Side-chain swaps in a minibinder against pyruvate synthase

The surface of pyruvate synthase covered by this 94-residue minibinder centres on the exposed edge of a beta strand, with aromatic side chains along it and a positively charged patch to one side. Nothing here has been assayed: the structures and all effects on binding are a model's predictions.

Target sequence: MASLQEIRWHGRGGQGAWTASELLAKAAIQEGKYIQSFPEFGPERMGAPMRAFTRISDEPINLHCSIYTPDIVGVLDPTLLKTVSVADGLAEDGILVINTRETPVKLRKQINLDGRKLWTVPATDIAAKILGRPITSTAMLGAVARASGIIDLKSLEKAVRKRFSVKLAEKNIAVIREAYKEAKSE

Starting binder sequence: SKEVELSPEDMDQLQRLLNGEEPDPDVVEKLDPDIEETVRIVMTNVKTGAKRVIDHKVKKPINTRKMAELLARLARKYNLHITFKTQLRPKKKN

This is the structural model for those sequences.
Amino acid sequence: MASLQEIRWHGRGGQGAWTASELLAKAAIQEGKYIQSFPEFGPERMGAPMRAFTRISDEPINLHCSIYTPDIVGVLDPTLLKTVSVADGLAEDGILVINTRETPVKLRKQINLDGRKLWTVPATDIAAKILGRPITSTAMLGAVARASGIIDLKSLEKAVRKRFSVKLAEKNIAVIREAYKEAKSE
Amino acid sequence: SKEVELSPEDMDQLQRLLNGEEPDPDVVEKLDPDIEETVRIVMTNVKTGAKRVIDHKVKKPINTRKMAELLARLARKYNLHITFKTQLRPKKKN
């Protein structure tokens, strides 16, 4: 079992960064882990950049601070790449997972990752196709599970079944599975 | 530094959401009796550094969609940085 794992999520208000963090936390508790899940809100106008955080550990978590050195970063909105240093503090062996249609090779040319791992997934397209809505949180979780192995896909599916009605849960599980399949690395 | 002061109306709305009022119709999940869920909200005025900390033991599921809307409005209205930290603790350690 890994020690403390820290995840930072980047999105804009309303794009589901809190939902992604919360569902990951709920999935991890089913694996018997200790979890913190915490969005941040600032005084900026709606649509401004926002962050959410998840900590997962085999031991009780006594940390109270923000996550400055994440192991995994998930980016729900690729437009943030030009205005936010999304890889800031990412561990040297850390993983960046970005919602984009672009390939990892092309995207790395646009941002400096210093050899850190890069995964992409067309999360918006997958969510639109299967849910009929561009709500990307479950797709991003599928991609993060594929890229990092931080959480079992079955644990994610179980958390989704507990959260939503049967019909909505089935659609979100299909989103998770498709994103898991379509996530691409270099 | 001073404490963050919310109007009585804003504090009441926050407490109502913390108590599980206004449930999310898309969310059917009930609390797991074998899992303790606690929330800590930290509010910090970005100019003055004034703080407020609210600790809450969750007894009914919180509508996080409405809570996010409220916290975003409070952050703008009172010039705050707000974190909403949830801890989930199982009753037995693996």
């Amino acid at each position: 079992m890994a020690s403390l794992q820290e995840i930072r999520w980047h999105g804009r208000g309303g794009q589901g960064a809190w939902t992604a963090s919360e569902l990951l936390a709920k999935a991890a508790i089913q694996e018997g882990k200790y979890i913190q899940s915490f969005p941040e809100f600032g005084p900026e106008r709606m649509g401004a950049p926002m962050r959410a955080f998840t900590r997962i550990s085999d031991e009780p978590i006594n940390l109270h601070c923000s996550i400055y050195t994440p192991d995994i970063v998930g980016v729900l909105d690729p437009t943030l790449l030009k205005t936010v240093s999304v890889a800031d503090g990412l561990a040297e062996d850390g993983i960046l997972v970005i919602n984009t249609r672009e390939t990892p090779v092309k995207l790395r040319k646009q941002i400096n990752l210093d050899g850190r791992k890069l995964w992409t997934v067309p999360a918006t397209d997958i969510a639109a196709k299967i849910l009929g809505r561009p709500i990307t949180s479950t797709a991003m979780l599928g991609a993060v599970a594929r890229a990092s192995g931080i959480i079992d896909l079955k644990s994610l599916e179980k958390a989704v079944r507990k959260r939503f009605s049967v019909k909505l849960a089935e659609k979100n599980i299909a989103v998770i599975r498709e994103a898991y399949k379509e996530a691409k690395s270099e | 530094s001073k404490e963050v002061e919310l109007s009585p109306e804003d504090m009441d709305q926050l407490q109502r959401l913390l108590n599980g009022e206004e449930p999310d119709p898309d969310v059917v999940e009930k609390l797991d009796p074998d899992i303790e869920e606690t929330v800590r909200i930290v509010m910090t005025n970005v100019k003055t550094g004034a703080k407020r900390v609210i600790d809450h033991k969750v007894k009914k599921p919180i509508n996080t969609r409405k809570m996010a809307e409220l916290l975003a409005r409070l952050a703008r209205k009172y010039n705050l940085h707000i974190t909403f930290k949830t801890q989930l603790r199982p009753k037995k350690k693996n």

The binder's third strand runs along that edge, its I82, F84, T86 and L88 forming backbone hydrogen bonds with target F41, P39, S37 and I35, respectively. Its second helix covers target W18 and F41, while a loop carrying binder V28 and E29 meets target K26, K162 and R163. Each variant is made from the incumbent, the best design so far, and compared with it.

Q: Binder V28 lies against target F164 and S165 and shares a backbone hydrogen bond with R163, while binder K93 has no lasting contact. How does the V28->Y/K93->H variant bind compared with the incumbent?

A: It is predicted to bind about as well, so the starting design stays. Y28 keeps the valine's contacts, and H93 finds no steady partner either. The backbone bond at position 28 probably depends little on which side chain is attached.

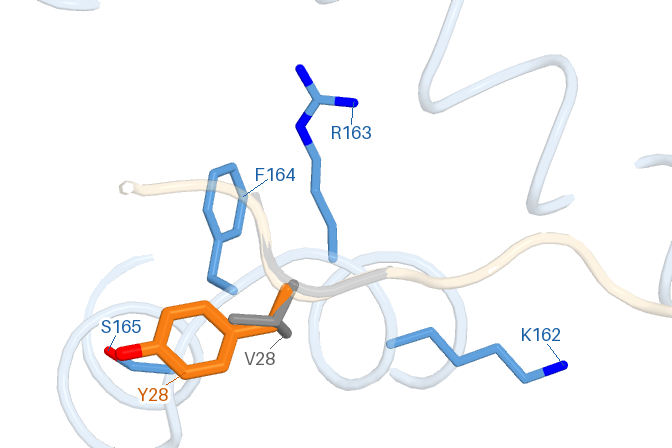
Binder swap V28->Y near target K162, R163, F164 and S165, with the old side chain gray, the new one orange and target residues blue. In every panel, a dashed line is a polar contact in that particular model; the description keeps to bonds found in a majority of the models.

Q: In the same binder loop, D26 rests against target L168. What's the binding verdict on D26->E?

A: Favorable: stronger predicted binding, and this variant becomes the incumbent. E26 still meets L168 and adds a salt bridge to target R133. The longer side chain may fit this spot better, though the appearance of a bridge does not establish it as the cause.

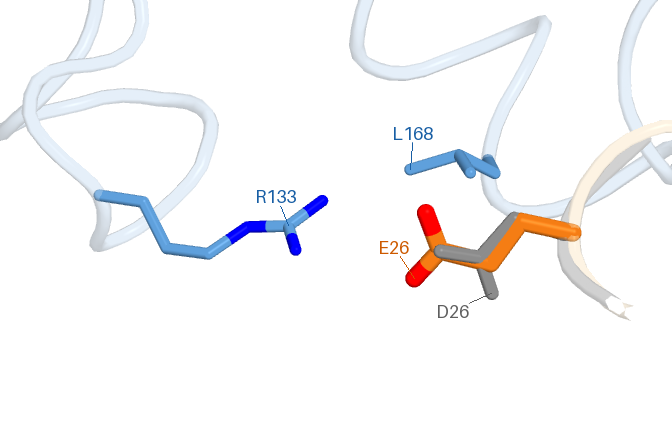
Binder swap D26->E with target R133 and L168.

Q: Binder L71, in the second helix, leans on target F41, and binder R89, in the third strand, on target Y34. Would L71->K/R89->T bind better or worse than the incumbent?

A: Far worse, by prediction, and both swaps are dropped. K71 and T89 keep the same partners, but binder A75 loses touch with target F41 and G42. A charge placed against the F41 ring plausibly unsettles the helix's fit, although the effects of the two swaps cannot be separated.

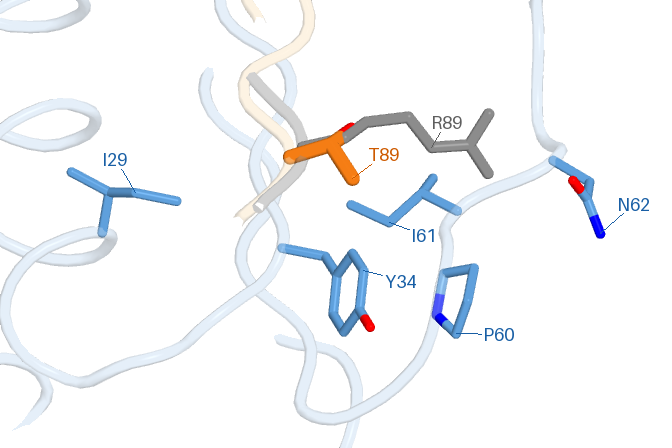
Binder swap R89->T with target I29, Y34, P60, I61 and N62.

Q: Binder A72, in the second helix, only grazes target F41, and binder T83, in the third strand, only grazes target P39 and E40. How does A72->S/T83->I compare with the incumbent?

A: It is modelled to bind more tightly, and both swaps are carried forward. S72 remains marginal, whereas I83 settles against target F38. A larger nonpolar side chain at 83 is the likelier source of the gain, but neither swap is tested alone.

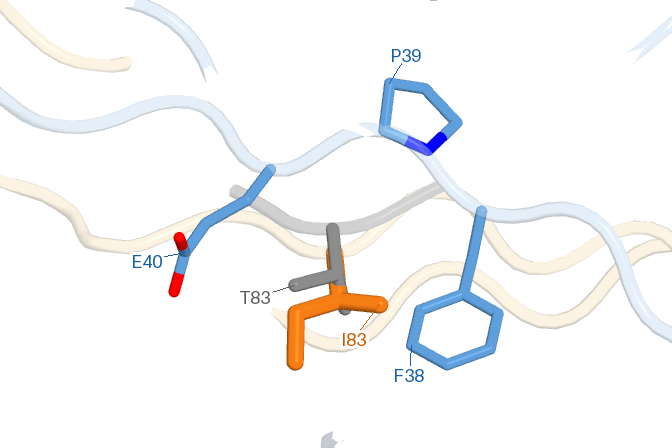
Binder swap T83->I with target F38, P39 and E40.

Q: Binder L80, early in the third strand, has only glancing contact with target F41, G42 and P43. What's the verdict on L80->N?

A: Indifferent: no real change in computed binding, and L80 stays. N80 is just as peripheral, which may be why its polarity matters little. Binder I82 stops nestling against target F41, at no evident cost.

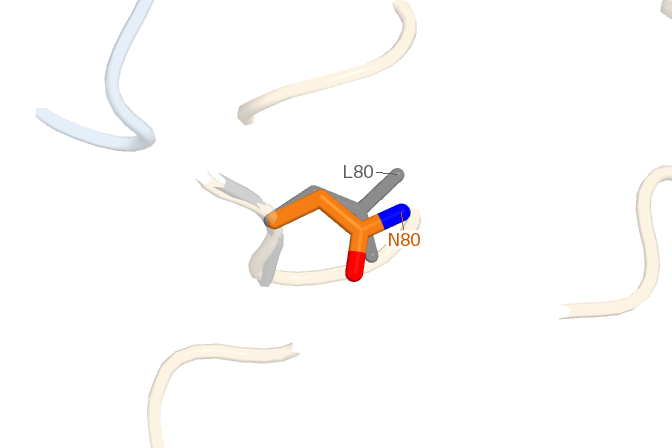
Binder swap L80->N, with no target residue near enough to be drawn.

Q: Binder I82 lies against target F41, and their backbones are hydrogen-bonded. Would I82->F bind better or worse than the incumbent?

A: Neither; the prediction is about the same, so I82 remains. F82 preserves both interactions, while binder A75 loses contact with F41 and binder H81 loses a hydrogen bond to target E40. The ring seems to offer no net advantage over isoleucine.

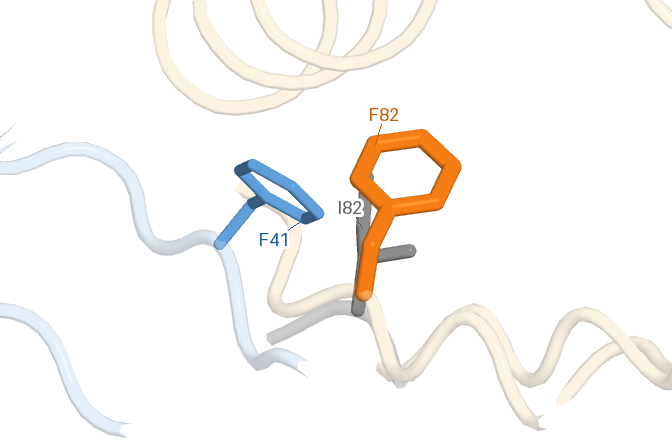
Binder swap I82->F beside target F41.

Q: Further along the strand, binder F84 presses against target W18 and P39, with a backbone hydrogen bond to P39. How does the F84->Y variant bind compared with the incumbent?

A: It is expected to bind much as the incumbent does, and is not adopted. Y84 reproduces the phenylalanine's contacts. The shared aromatic ring presumably does the work, and the added hydroxyl is simply tolerated.

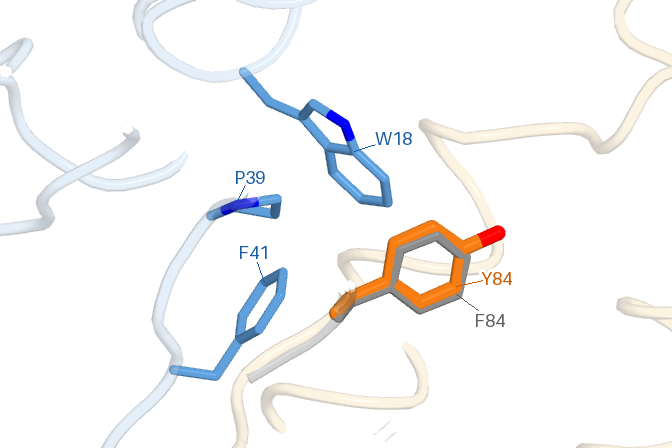
Binder swap F84->Y with target W18, P39 and F41.

Q: Binder S72 skims target F41, and binder I83 sits against target F38. What's the binding verdict on S72->D/I83->L?

A: Indifferent: no real change is predicted, and the incumbent stands. D72 makes fuller contact with F41, and L83 lies against target E40 instead of F38. Either branched hydrocarbon may serve at 83, without needing F38 in particular, unless the two swaps are offsetting each other.

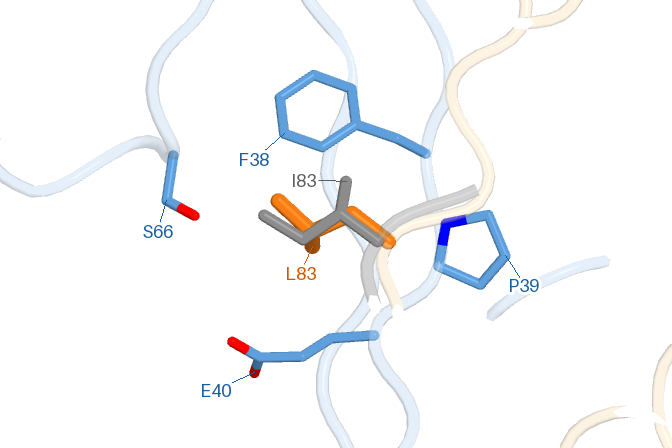
Binder swap I83->L with target F38, P39, E40 and S66.

Q: The ring of binder F84 meets target W18 and P39. Would F84->I bind better or worse than the incumbent?

A: Worse, according to the prediction, so F84 is kept. I84 still touches both residues and holds the backbone bond, but contacts lapse elsewhere, including the salt bridge from binder E37 to target K26. Since tyrosine is tolerated, a broad, flat ring probably fits against tryptophan and proline better than a shorter, branched chain does.

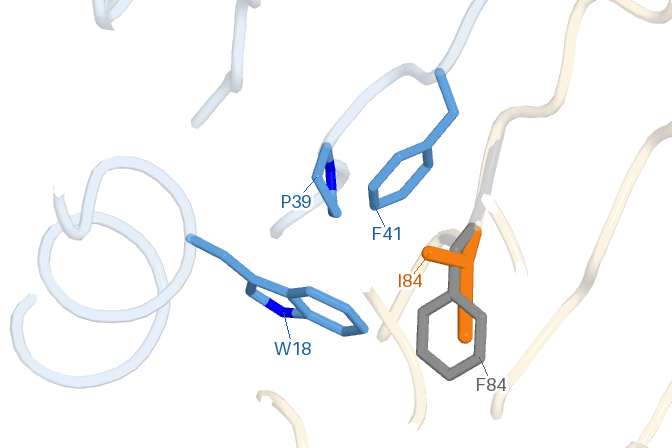
Binder swap F84->I with target W18, P39 and F41.

Q: Binder K85, in the third strand, lies across target Q36 and F38, hydrogen-bonds to the backbone of H64 and sits near R55. How does K85->M bind compared with the incumbent?

A: It is predicted to bind more tightly and becomes the new incumbent. M85 gives up the hydrogen bond but fits against target Q36, F38 and H64, and binder T64 gains close contact with target E22. Methionine likely suits the site because it keeps a long, flexible chain for packing while removing a positive charge beside target R55.

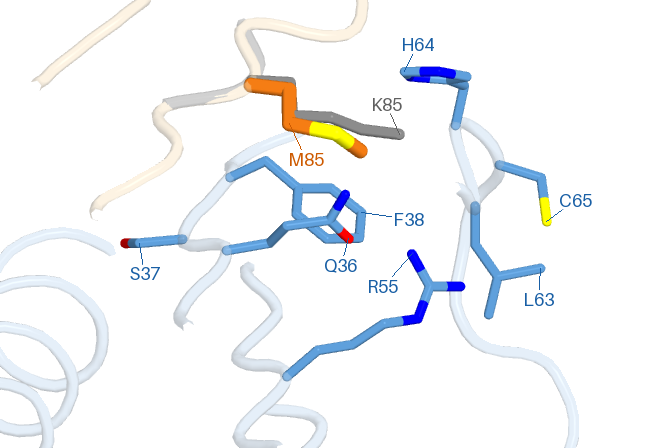
Binder swap K85->M among target residues including Q36, F38, R55 and H64.

Q: Binder A75, in the second helix, touches target F41 and G42. What's the verdict on A75->V?

A: Unfavorable: weaker modelled binding, so A75 stays. V75 reaches target P43 as well, but binder R76 loses its contact with P43, and binder I82 no longer rests on F41. The extra bulk may prop the helix away from a surface that alanine lets it approach closely.

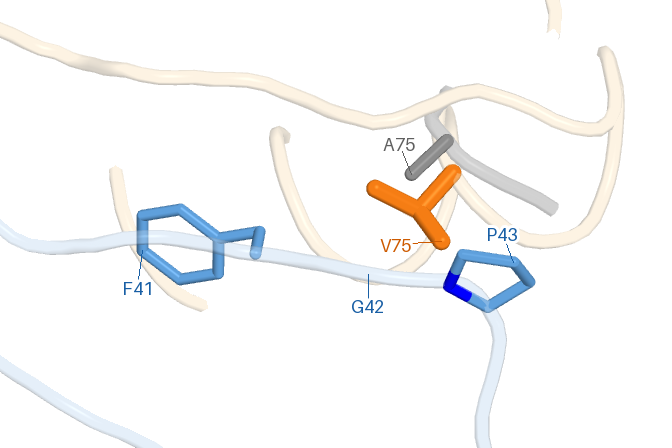
Binder swap A75->V with target F41, G42 and P43.

Q: Binder M85 is nestled among target Q36, F38 and H64. Would M85->E bind better or worse than the incumbent?

A: Worse, as computed, and M85 is retained. E85 touches F38 and hydrogen-bonds to Q36 and H64, while binder Q87 trades its hydrogen bond with target Q36 for one with the backbone of target I61. Methionine outperforms both lysine and glutamate, which suggests that drawing either charge out of water costs more than polar contacts repay here, even with target R55 nearby.

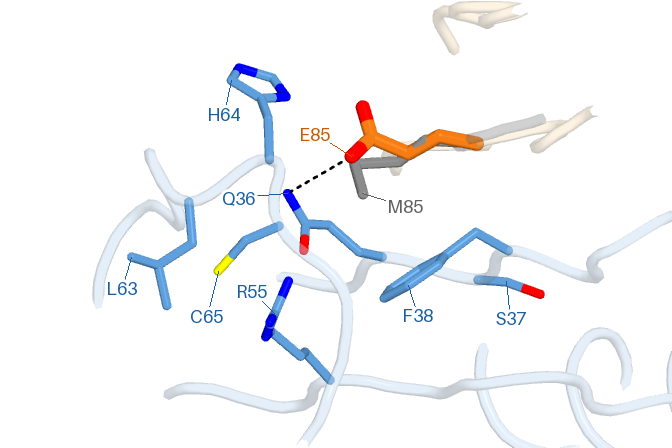
Binder swap M85->E among target residues including Q36, F38, R55 and H64.

Q: Binder R40, in the first strand, just brushes target H64. How does the R40->N variant compare with the incumbent?

A: Its predicted binding is about the same, and R40 stays. N40 also makes only faint contact with H64, so this position is probably too peripheral for the lost length and charge to matter.

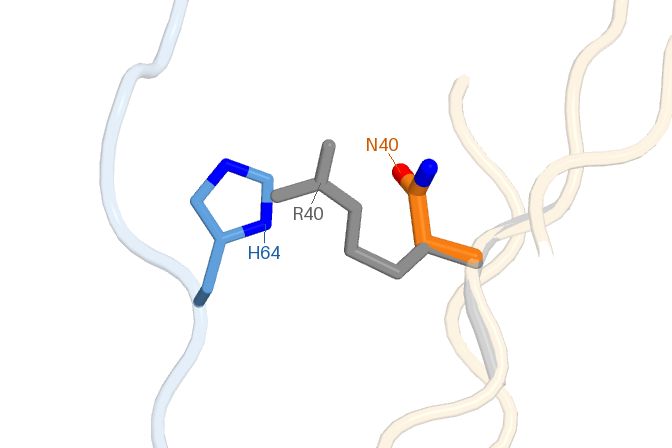
Binder swap R40->N near target H64.

Q: Back in the binder's loop, E26 forms a salt bridge with target R133. What's the binding verdict on E26->H?

A: Indifferent: expected binding hardly changes, and E26 remains. H26 only skims target R163 and F164. The bridge to R133 is gone, as is another between binder D32 and target K162, so these charge pairs appear dispensable in this design, perhaps because water competes for them.

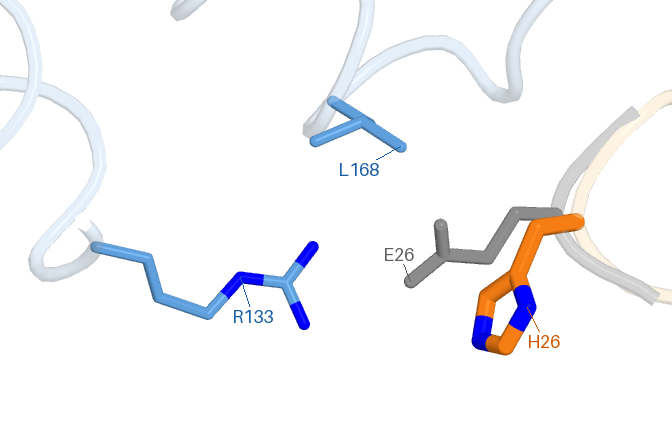
Binder swap E26->H with target R133 and L168.

Q: Binder E26 pairs with target R133, and binder R76, in the second helix, lies against target P43. Would E26->D/R76->Q bind better or worse than the incumbent?

A: Neither; it is modelled as about the same, and the incumbent holds. D26 grazes target R163, F164 and S165, and Q76 grazes target G42, P43 and R45. Restoring the original aspartate might be expected to undo the earlier gain, and the contacts do not explain why it does not. The accompanying swap, or those adopted in between, could mask the effect.

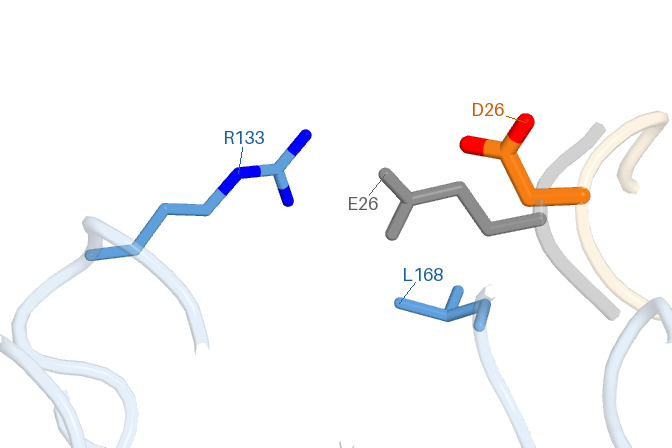
Binder swap E26->D with target R133 and L168.

Q: Binder N79, in the loop before the third strand, scarcely reaches target P43. How does N79->S bind compared with the incumbent?

A: It is computed to bind about equally well, so N79 is kept. S79 has the same slight contact, and exchanging small polar side chains at the rim probably changes little for the target.

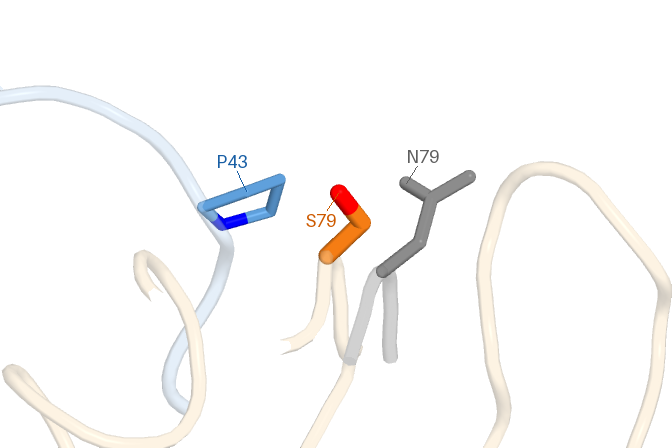
Binder swap N79->S near target P43.

Q: Binder loop residue E29 lies against target K26 and K162, with a salt bridge to the former and a backbone hydrogen bond to the latter. What's the verdict on E29->D?

A: Indifferent: no real change in predicted binding, and E29 stays. D29 keeps the bridge and the backbone bond, and now rests against target K162 and R163. Either acid seems long enough for this role.

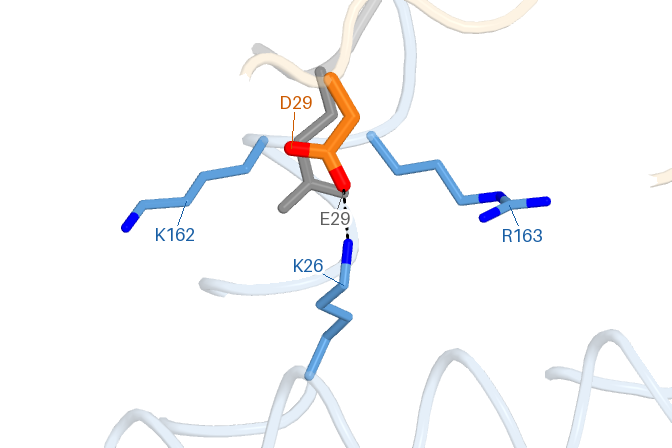
Binder swap E29->D with target K26, K162 and R163.

The best design overall carries D26->E/A72->S/T83->I/K85->M. It is predicted to bind far better than the starting design, and its interface is modelled with confidence.

Final binder sequence: SKEVELSPEDMDQLQRLLNGEEPDPEVVEKLDPDIEETVRIVMTNVKTGAKRVIDHKVKKPINTRKMAELLSRLARKYNLHIIFMTQLRPKKKN

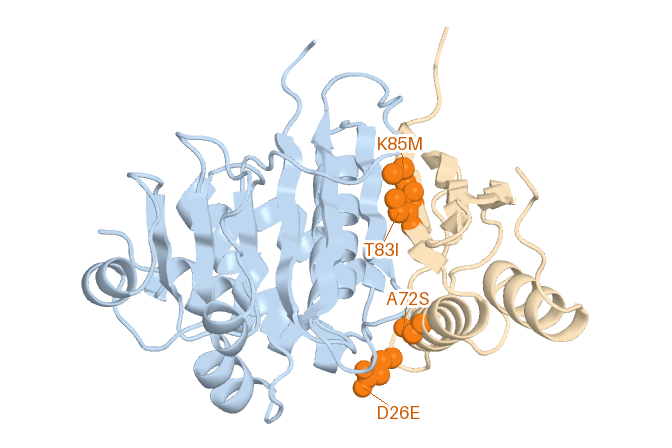
The whole final complex, with the target pale blue, the binder pale orange and side chains that differ from the start as orange spheres.

Against this target, the predictions favor a binder strand whose positions 82, 84, 86 and 88 pair with the target's backbone, with nonpolar side chains from 82 through 85. Isoleucine or phenylalanine serves at binder position 82, and 84 does best with an aromatic ring against target W18 and P39. Binder position 85 prefers uncharged methionine beside target Q36, F38 and H64. Isoleucine or leucine appears to suit binder position 83, though that evidence comes only from paired swaps.

The helix covering target F41 is favored with a small alanine at binder position 75 and, probably, a nonpolar leucine at 71. The binder's loop holds target K162 and R163 through backbone bonds and accepts either acid at 29 opposite target K26. Glutamate is a reasonable choice at binder position 26, though its salt bridge looks optional, and rim positions 40, 79 and 80 tolerate the polar swaps tried. The predictions argue against extra bulk at 75, losing the ring at 84, a charge at 85, and lysine at 71 combined with threonine at 89.